A lone aspartate, the only acidic residue in the site, sits on a strand among loops rich in hydrophobic side chains. It belongs to our target, a SHOCT domain-containing protein from Fusobacterium.

Here is the target: MGFMTVDELKSFAKSKGIILPPLQSKKYFTSIISELKEDEELLFFCQAKEGKTDGTFLLTSKRVSFLKIAFLSGVSSVSMSIDKINSISKKKGMLTGELEIWDNSGKVIYSMPSGYLDEIERYINQAKNNASGPAPTINQISAADEILKFKNLLDQGIINQEEFDKKKKELLGV

We start from this helical minibinder of 75 residues: SLEKEKDKLVKEAKEVVKEDGEEPVNRLNNLLVDLVYAEQLVKDPKFKKVIKKNIKQLEEYIKIAEKKKIKRANQ

Predicted starting complex, target first:
Amino acid sequence: MGFMTVDELKSFAKSKGIILPPLQSKKYFTSIISELKEDEELLFFCQAKEGKTDGTFLLTSKRVSFLKIAFLSGVSSVSMSIDKINSISKKKGMLTGELEIWDNSGKVIYSMPSGYLDEIERYINQAKNNASGPAPTINQISAADEILKFKNLLDQGIINQEEFDKKKKELLGV
Amino acid sequence: SLEKEKDKLVKEAKEVVKEDGEEPVNRLNNLLVDLVYAEQLVKDPKFKKVIKKNIKQLEEYIKIAEKKKIKRANQ
């Protein structure tokens, strides 16, 4: 189970429109694969810069990570959990743009091709919503189903109006 | 302009390929990605051909940087 192959990672990149240099080393791909954990989904990755440092921006369902892949030093990474992200902003240039990510301790800025910024922001916002709270549409559908069930009980005389109103408020969070 | 941005990328690559260590490989790969993205944005066939030549030039720079990285690792 826990094996994404290099070919699978390349196919993922192609499916997302991620540009890969034709001569990119196998170590680059195996390092990304090794960084992935079993309990998370790969959402995006790309070549990026943090300050003066060249590396790989990695986005999963759980975290943002910046990988520095060095032949001599090996692989180092710095990660930020998505549930710690307070806000995101974008600054688009003609070719490159900047993604600013803020948490309680400050900000980090990644420079990458500007064409990626909207998709990355969308993925982070979606992952952030999933990590930080209920999906309102799903919860509202479930609440509506439960309310209808209790409405049937009210109509049958099994519960009274006061009991129905109390349960309805509880299910709607009011 | 896109032409000015492309020229900036190529100029940086020419300087980076001269540097020692292993960092040039990562930087050249990042510059190559930016240059490929620029090529995708260009509609003019003549300008596309110029960028494609620059892309091949950067690929050669990456080969040079990889050889330097391996040589230094063996020291």
């Amino acid at each position: 189970m826990g094996f994404m192959t290099v070919d699978e990672l390349k196919s993922f990149a192609k499916s997302k429109g991620i540009i890969l240099p034709p001569l990119q080393s196998k170590k680059y791909f195996t390092s990304i694969i090794s960084e992935l954990k079993e309990d998370e989904e790969l959402l995006f990755f790309c070549q990026a810069k943090e300050g003066k440092t060249d590396g790989t921006f990695l986005l999963t369902s759980k975290r943002v990570s910046f990988l520095k892949i060095a032949f001599l030093s090996g692989v180092s990474s710095v990660s930020m959990s998505i549930d710690k992200i307070n806000s995101i902003s974008k600054k688009k240039g003609m070719l490159t743009g900047e993604l600013e990510i803020w948490d309680n301790s400050g900000k980090v800025i990644y420079s990458m091709p500007s064409g990626y910024l909207d998709e990355i922001e969308r993925y982070i916002n979606q992952a952030k919503n999933n990590a930080s709270g209920p999906a309102p549409t799903i919860n509202q559908i479930s609440a509506a189903d439960e309310i209808l069930k209790f409405k049937n009980l009210l109509d049958q005389g099994i519960i009274n109006q006061e009991e129905f109103d109390k349960k309805k408020k509880e299910l709607l969070g009011v | 302009s896109l032409e000015k941005e492309k020229d900036k990328l190529v100029k940086e690559a020419k300087e980076v390929v001269k540097e020692d260590g292993e960092e040039p490989v990562n930087r050249l790969n990042n510059l190559l990605v930016d240059l490929v993205y620029a090529e995708q944005l260009v509609k003019d066939p003549k300008f596309k051909k110029v960028i494609k030549k620059n892309i091949k030039q950067l690929e050669e720079y990456i080969k040079i940087a990889e050889k330097k990285k391996i040589k230094r690792a063996n020291q």

Every structure and outcome here is computed, and none has been confirmed by experiment.

## Position 27

The binder's Arg27, on helix 2, forms a salt bridge with that aspartate, target Asp54. What happens to binding if we go with Arg27Asn? It is predicted to get far weaker. The mutant cannot be placed reliably on the target, perhaps because Asp54 is left without a positive partner.

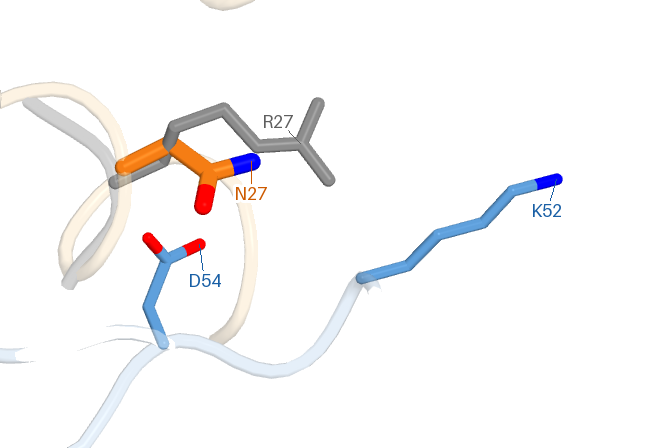
Arg27Asn is overlaid on the earlier pose, with the old side chain gray, the new one orange, and target Lys52 and Asp54 blue. In every panel, a dashed line is a polar contact in that particular model; only those that persist from model to model count as bonds in the text.

## Position 22

Glu22, on binder helix 2, lies against the target's Ala70 to Leu72 loop, hydrogen bonding to the backbone of Phe71 and Leu72. Does Glu22Asp outperform the starting design? No, they are predicted to perform about alike, so we keep glutamate. The shorter acid retains the Leu72 bond, and a new salt bridge from binder Glu23 to target Lys68 may offset losing the Phe71 bond.

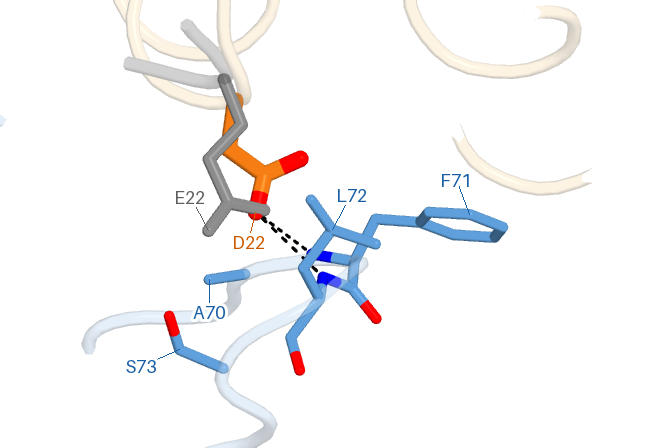
Glu22Asp appears beside target Ala70, Phe71, Leu72 and Ser73.

## Positions 5 and 30

Glu5, on binder helix 1, touches target Leu95, while Asn30, on helix 2, hydrogen bonds to target Gln47, Asp54 and the Ala48 backbone. What is Glu5Leu/Asn30Asp likely to do to binding? The prediction is a steep decline, with no dependable placement. An acid facing Asp54 could be repelled, though the replacements are not tested separately.

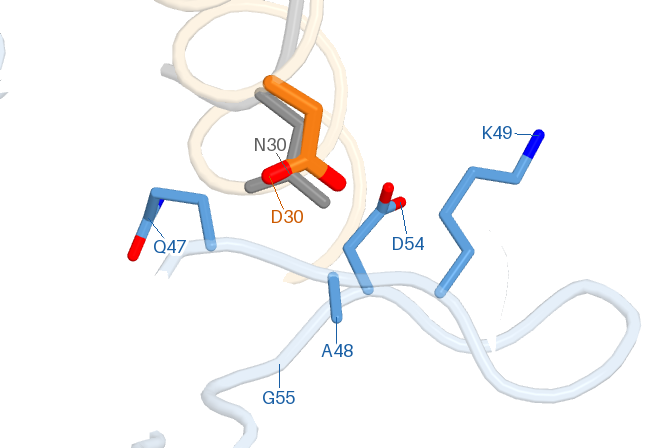
Asn30Asp is overlaid on the earlier pose near target Gln47, Ala48 and Asp54.

## Position 36

Val36, on binder helix 2, rests against Ile19 in a target loop. Which direction does binding move with Val36Ile? Upward, in the prediction, making this the best design so far. Isoleucine meets the same Ile19, and its extra carbon probably fills the hydrophobic contact more snugly.

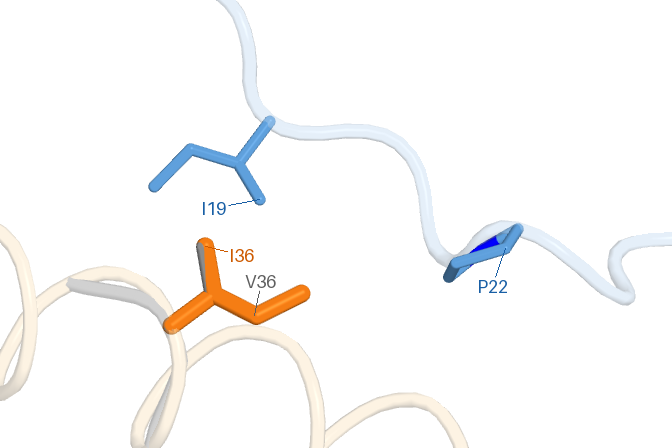
Val36Ile is shown with target Ile19 and Pro22, the old binder overlaid on the new pose.

## Positions 41 and 73

Leu41, on binder helix 2, grazes target Met94, Leu95 and Ile158, and Ala73, on helix 3, touches target Phe71. Is Leu41Arg/Ala73Ser a neutral change? No, it is predicted to be highly detrimental. Arg41 finds no lasting partner, and Ser73 meets target Leu72 instead. Both put polar groups beside hydrophobic surface, so either could be responsible.

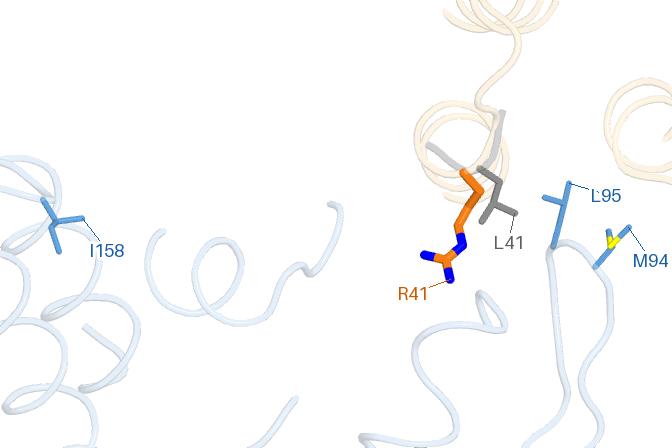
Leu41Arg is drawn with target Met94, Leu95 and Ile158.

## Positions 1 and 41

Ser1, at the binder's tip, just brushes target Met94, in the patch that Leu41 skims. What happens if we go with Ser1Trp/Leu41Met? Modelled binding gets much weaker. Trp1 leans on Met94 and Met41 stays marginal, while binder Asn26 loses its bond to the target's Ile69 backbone and binder Lys63 leaves target Leu23. These distant losses suggest a less favorable seating.

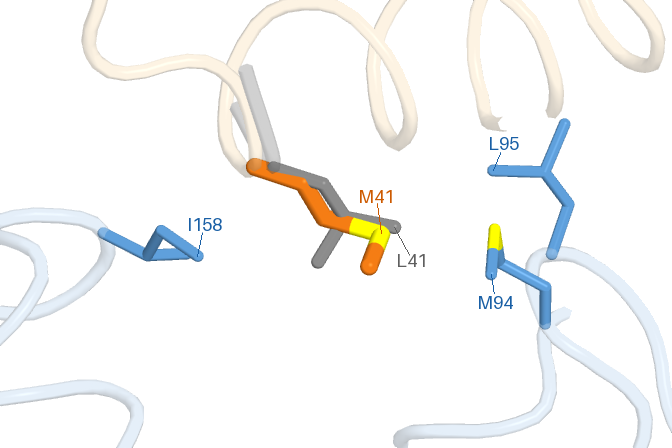
Leu41Met appears near target Met94, Leu95 and Ile158.

## Positions 27, 30 and 34

Along binder helix 2, Arg27 and Asn30 both engage target Asp54, while Asp34 hardly reaches target Thr96 and Pro113. Does Arg27Glu/Asn30Arg/Asp34Leu outperform the best design so far? Yes, it is predicted to, and we carry all three forward.

Arg30 takes over the Asp54 salt bridge and lies along target Gln47, Ala48 and Lys49, while Leu34 settles against Thr96 and Pro113. Together these gains seem to outweigh the like charges now paired, Glu27 with Asp54 and Arg30 with Lys49.

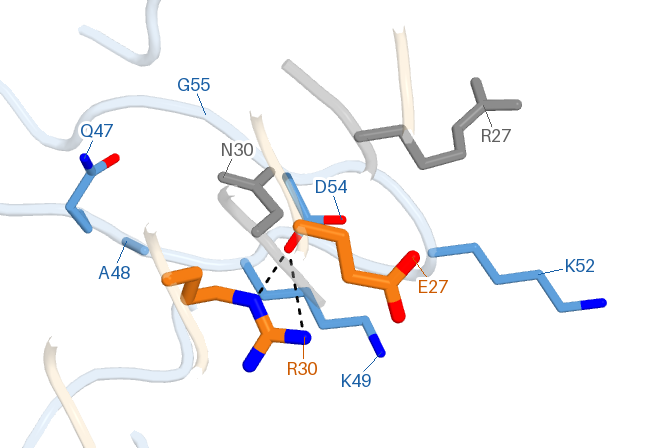
Asn30Arg and Arg27Glu are shown with target Gln47, Lys49, Lys52 and Asp54.

## Positions 30 and 34

Binder Arg30 now pairs with target Asp54, and Leu34 covers target Thr96 and Pro113. What is Arg30Asn/Leu34Trp likely to do to binding? Diminish it, says the prediction. Asn30 hydrogen bonds to target Gln47 and Asp54, while Trp34 bonds to Thr96 and spreads toward target Ser111 and Met112. The lost salt bridge, the added bulk or both may be to blame.

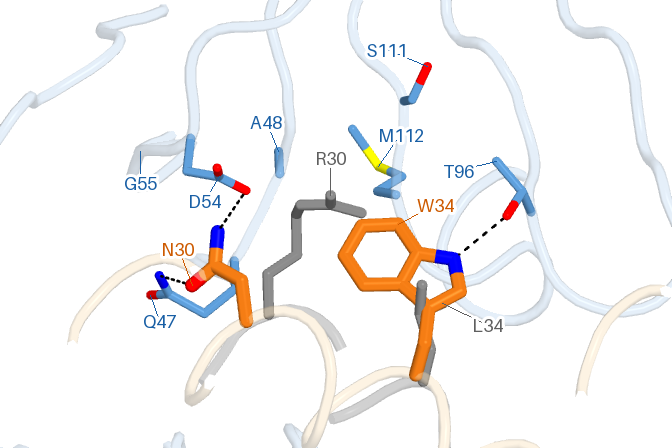
Arg30Asn and Leu34Trp appear with target Gln47, Asp54, Thr96 and Met112.

## Position 34

Suppose we trim only binder Leu34, which lies on target Thr96 and Pro113. Which direction does binding move with Leu34Ala? The computed direction is downward. Alanine holds no stable contact, and binder Arg30 slips off target Gln47, suggesting that leucine supplies useful hydrophobic reach.

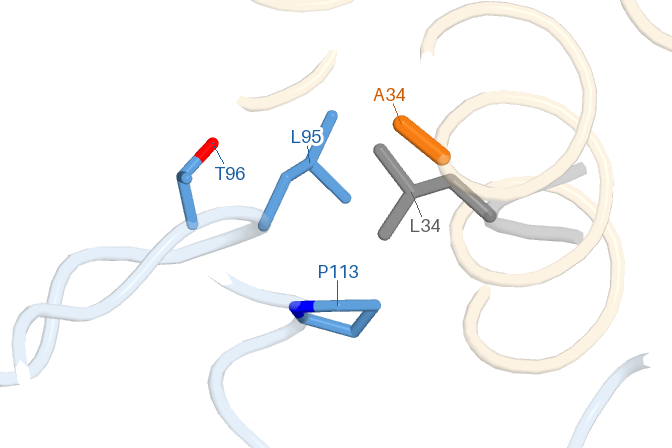
Leu34Ala is drawn with target Leu95, Thr96 and Pro113.

## Positions 1, 27 and 34

Binder Ser1 skims target Met94, Glu27 sits against target Asp54, and Leu34 meets target Thr96 and Pro113. Is Ser1Trp/Glu27Asn/Leu34Trp neutral for binding? No, it is predicted to be very harmful. Trp1 touches Met94, Asn27 scarcely reaches Asp54, and Trp34 again spreads widely and bonds to Thr96. These contacts do not readily explain so large a drop.

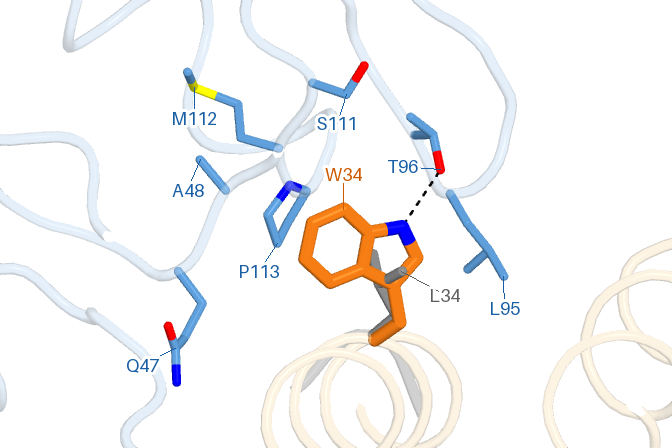
Leu34Trp appears among target Gln47, Leu95, Thr96, Met112 and Pro113.

## Positions 5, 34 and 59

Binder Glu5 touches target Leu95, Leu34 sits on target Thr96 and Pro113, and Glu59, on helix 3, meets target Leu23. What happens with Glu5Gln/Leu34Phe/Glu59Asp? Predicted binding gets far weaker. Gln5 keeps its contact, Phe34 adds target Leu95 and Met112, and Asp59 loses its hold. The binder shifts, drawing its Arg30 off target Gln47 and Ala48 and its Val33 off target Pro21. The ring may be too bulky, though the shortened acid could also contribute.

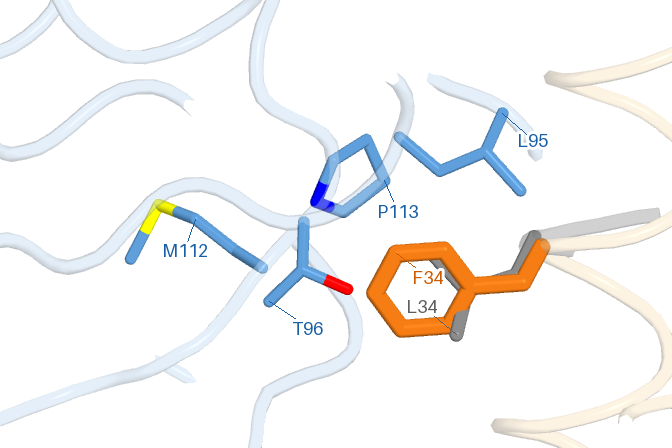
Leu34Phe is shown with target Leu95, Thr96, Met112 and Pro113.

## Positions 22 and 63

Binder Glu22 bonds to the target backbone at Phe71 and Leu72, and Lys63, on helix 3, rests on target Leu23. Does Glu22Val/Lys63Tyr outperform the best design so far? No, it is predicted to underperform. Val22 loses steady contact, and Tyr63 only grazes Leu23. Valine's side chain cannot accept hydrogen bonds, which plausibly explains part of the loss.

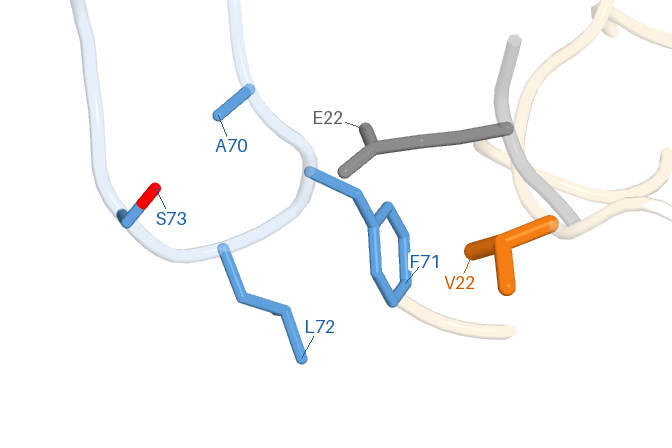
Glu22Val appears beside target Ala70, Phe71, Leu72 and Ser73.

## Positions 5 and 37

Binder Glu5 touches target Leu95. Tyr37, on helix 2, nestles among target Ile19, Leu95 and Pro113, hydrogen bonding to Ser114 and the Gly115 backbone. What is Glu5Met/Tyr37Arg likely to do to binding? It is expected to diminish it. Met5 covers target Met94 and Leu95, but Arg37 keeps only Ile19 and Leu95. Losing tyrosine's ring and hydroxyl is a likely cause, though it is not isolated.

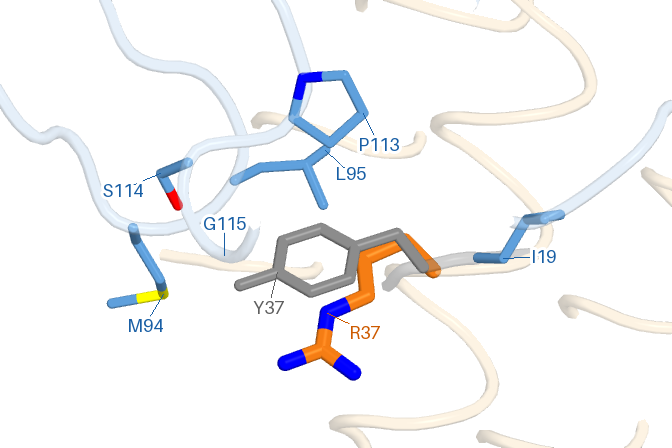
Tyr37Arg is drawn with target Ile19, Leu95, Pro113, Ser114 and Gly115.

## Positions 27 and 69

Binder Glu27 still faces target Asp54, and Lys69, on helix 3, lies against target Phe71. Which direction does binding move with Glu27Arg/Lys69Ala? It is predicted to move upward, and we keep both replacements.

Arg27 joins Arg30 in pairing with Asp54 and bonds to the target's Lys52 backbone. Ala69 still touches Phe71, now alongside binder Val25, and binder Glu22 gains hydrogen bonds to target Ser73. Turning repulsion into attraction probably helps, but alanine may share the credit.

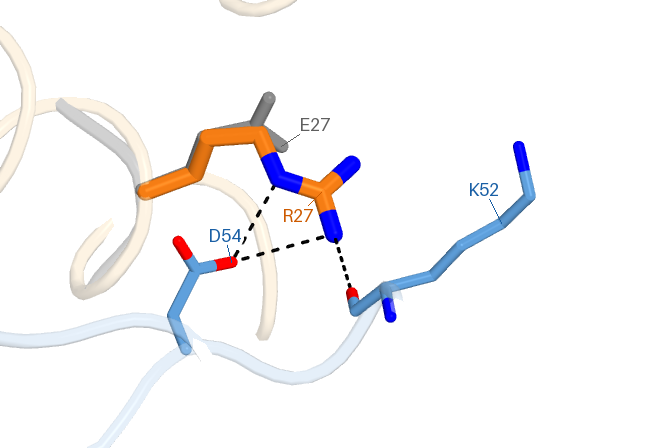
Glu27Arg is shown with target Lys52 and Asp54.

## Position 5

Binder Glu5 now rests on target Met94 and Leu95. Is Glu5Phe neutral as far as binding goes? Yes, it is predicted to be roughly neutral, so glutamate stays. The ring touches the same residues, suggesting that this position gains little from extra hydrophobicity.

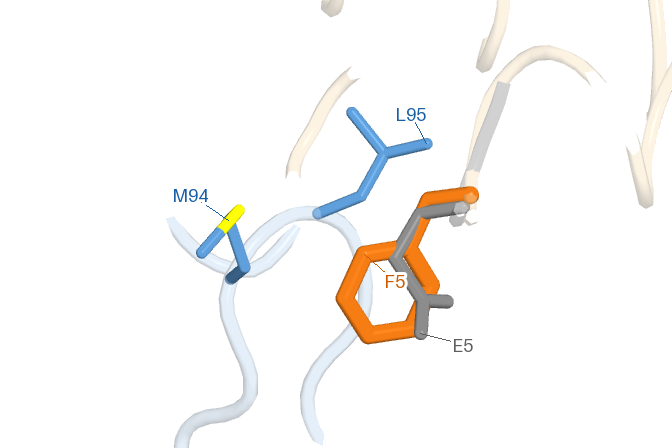
Glu5Phe appears beside target Met94 and Leu95.

## What the target wants

The best design overall is the Glu27Arg/Lys69Ala mutant, which differs from the start by Asn30Arg/Asp34Leu/Val36Ile/Lys69Ala and is predicted to bind far better.

Its sequence is: SLEKEKDKLVKEAKEVVKEDGEEPVNRLNRLLVLLIYAEQLVKDPKFKKVIKKNIKQLEEYIKIAEKKAIKRANQ

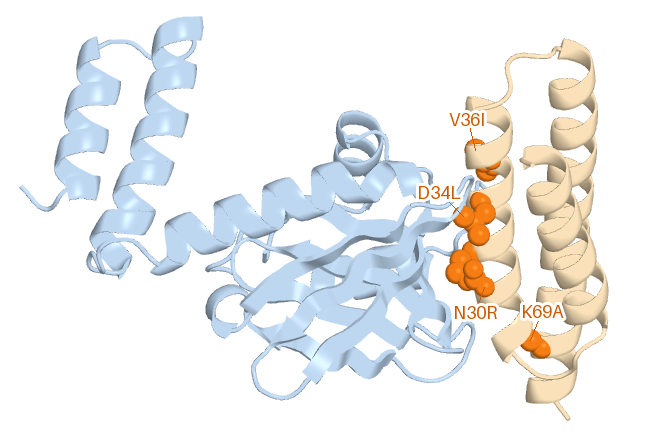
The final complex shows the target in pale blue, the binder in pale orange, and side chains that differ from the start as orange spheres.

The predictions favor an interface carried by binder helix 2. Target Asp54 wants a positive partner, and the best design offers arginine at both 27 and 30. The nearby nonpolar surface suits leucine at 34 and isoleucine at 36, while tyrosine at 37 combines packing with hydrogen bonds. An acid at 22 suits the backbone of the target's Phe71 loop. On the flanking helices, position 5 accepts glutamate or phenylalanine, and alanine suffices at 69.

The predictions argue against leaving Asp54 without an arginine or shrinking binder position 34 to alanine. With less certainty, because these replacements come in combinations, they also discourage aromatics at 34, aspartate at 30, valine at 22, arginine at 37, tryptophan at 1 and replacing Leu41.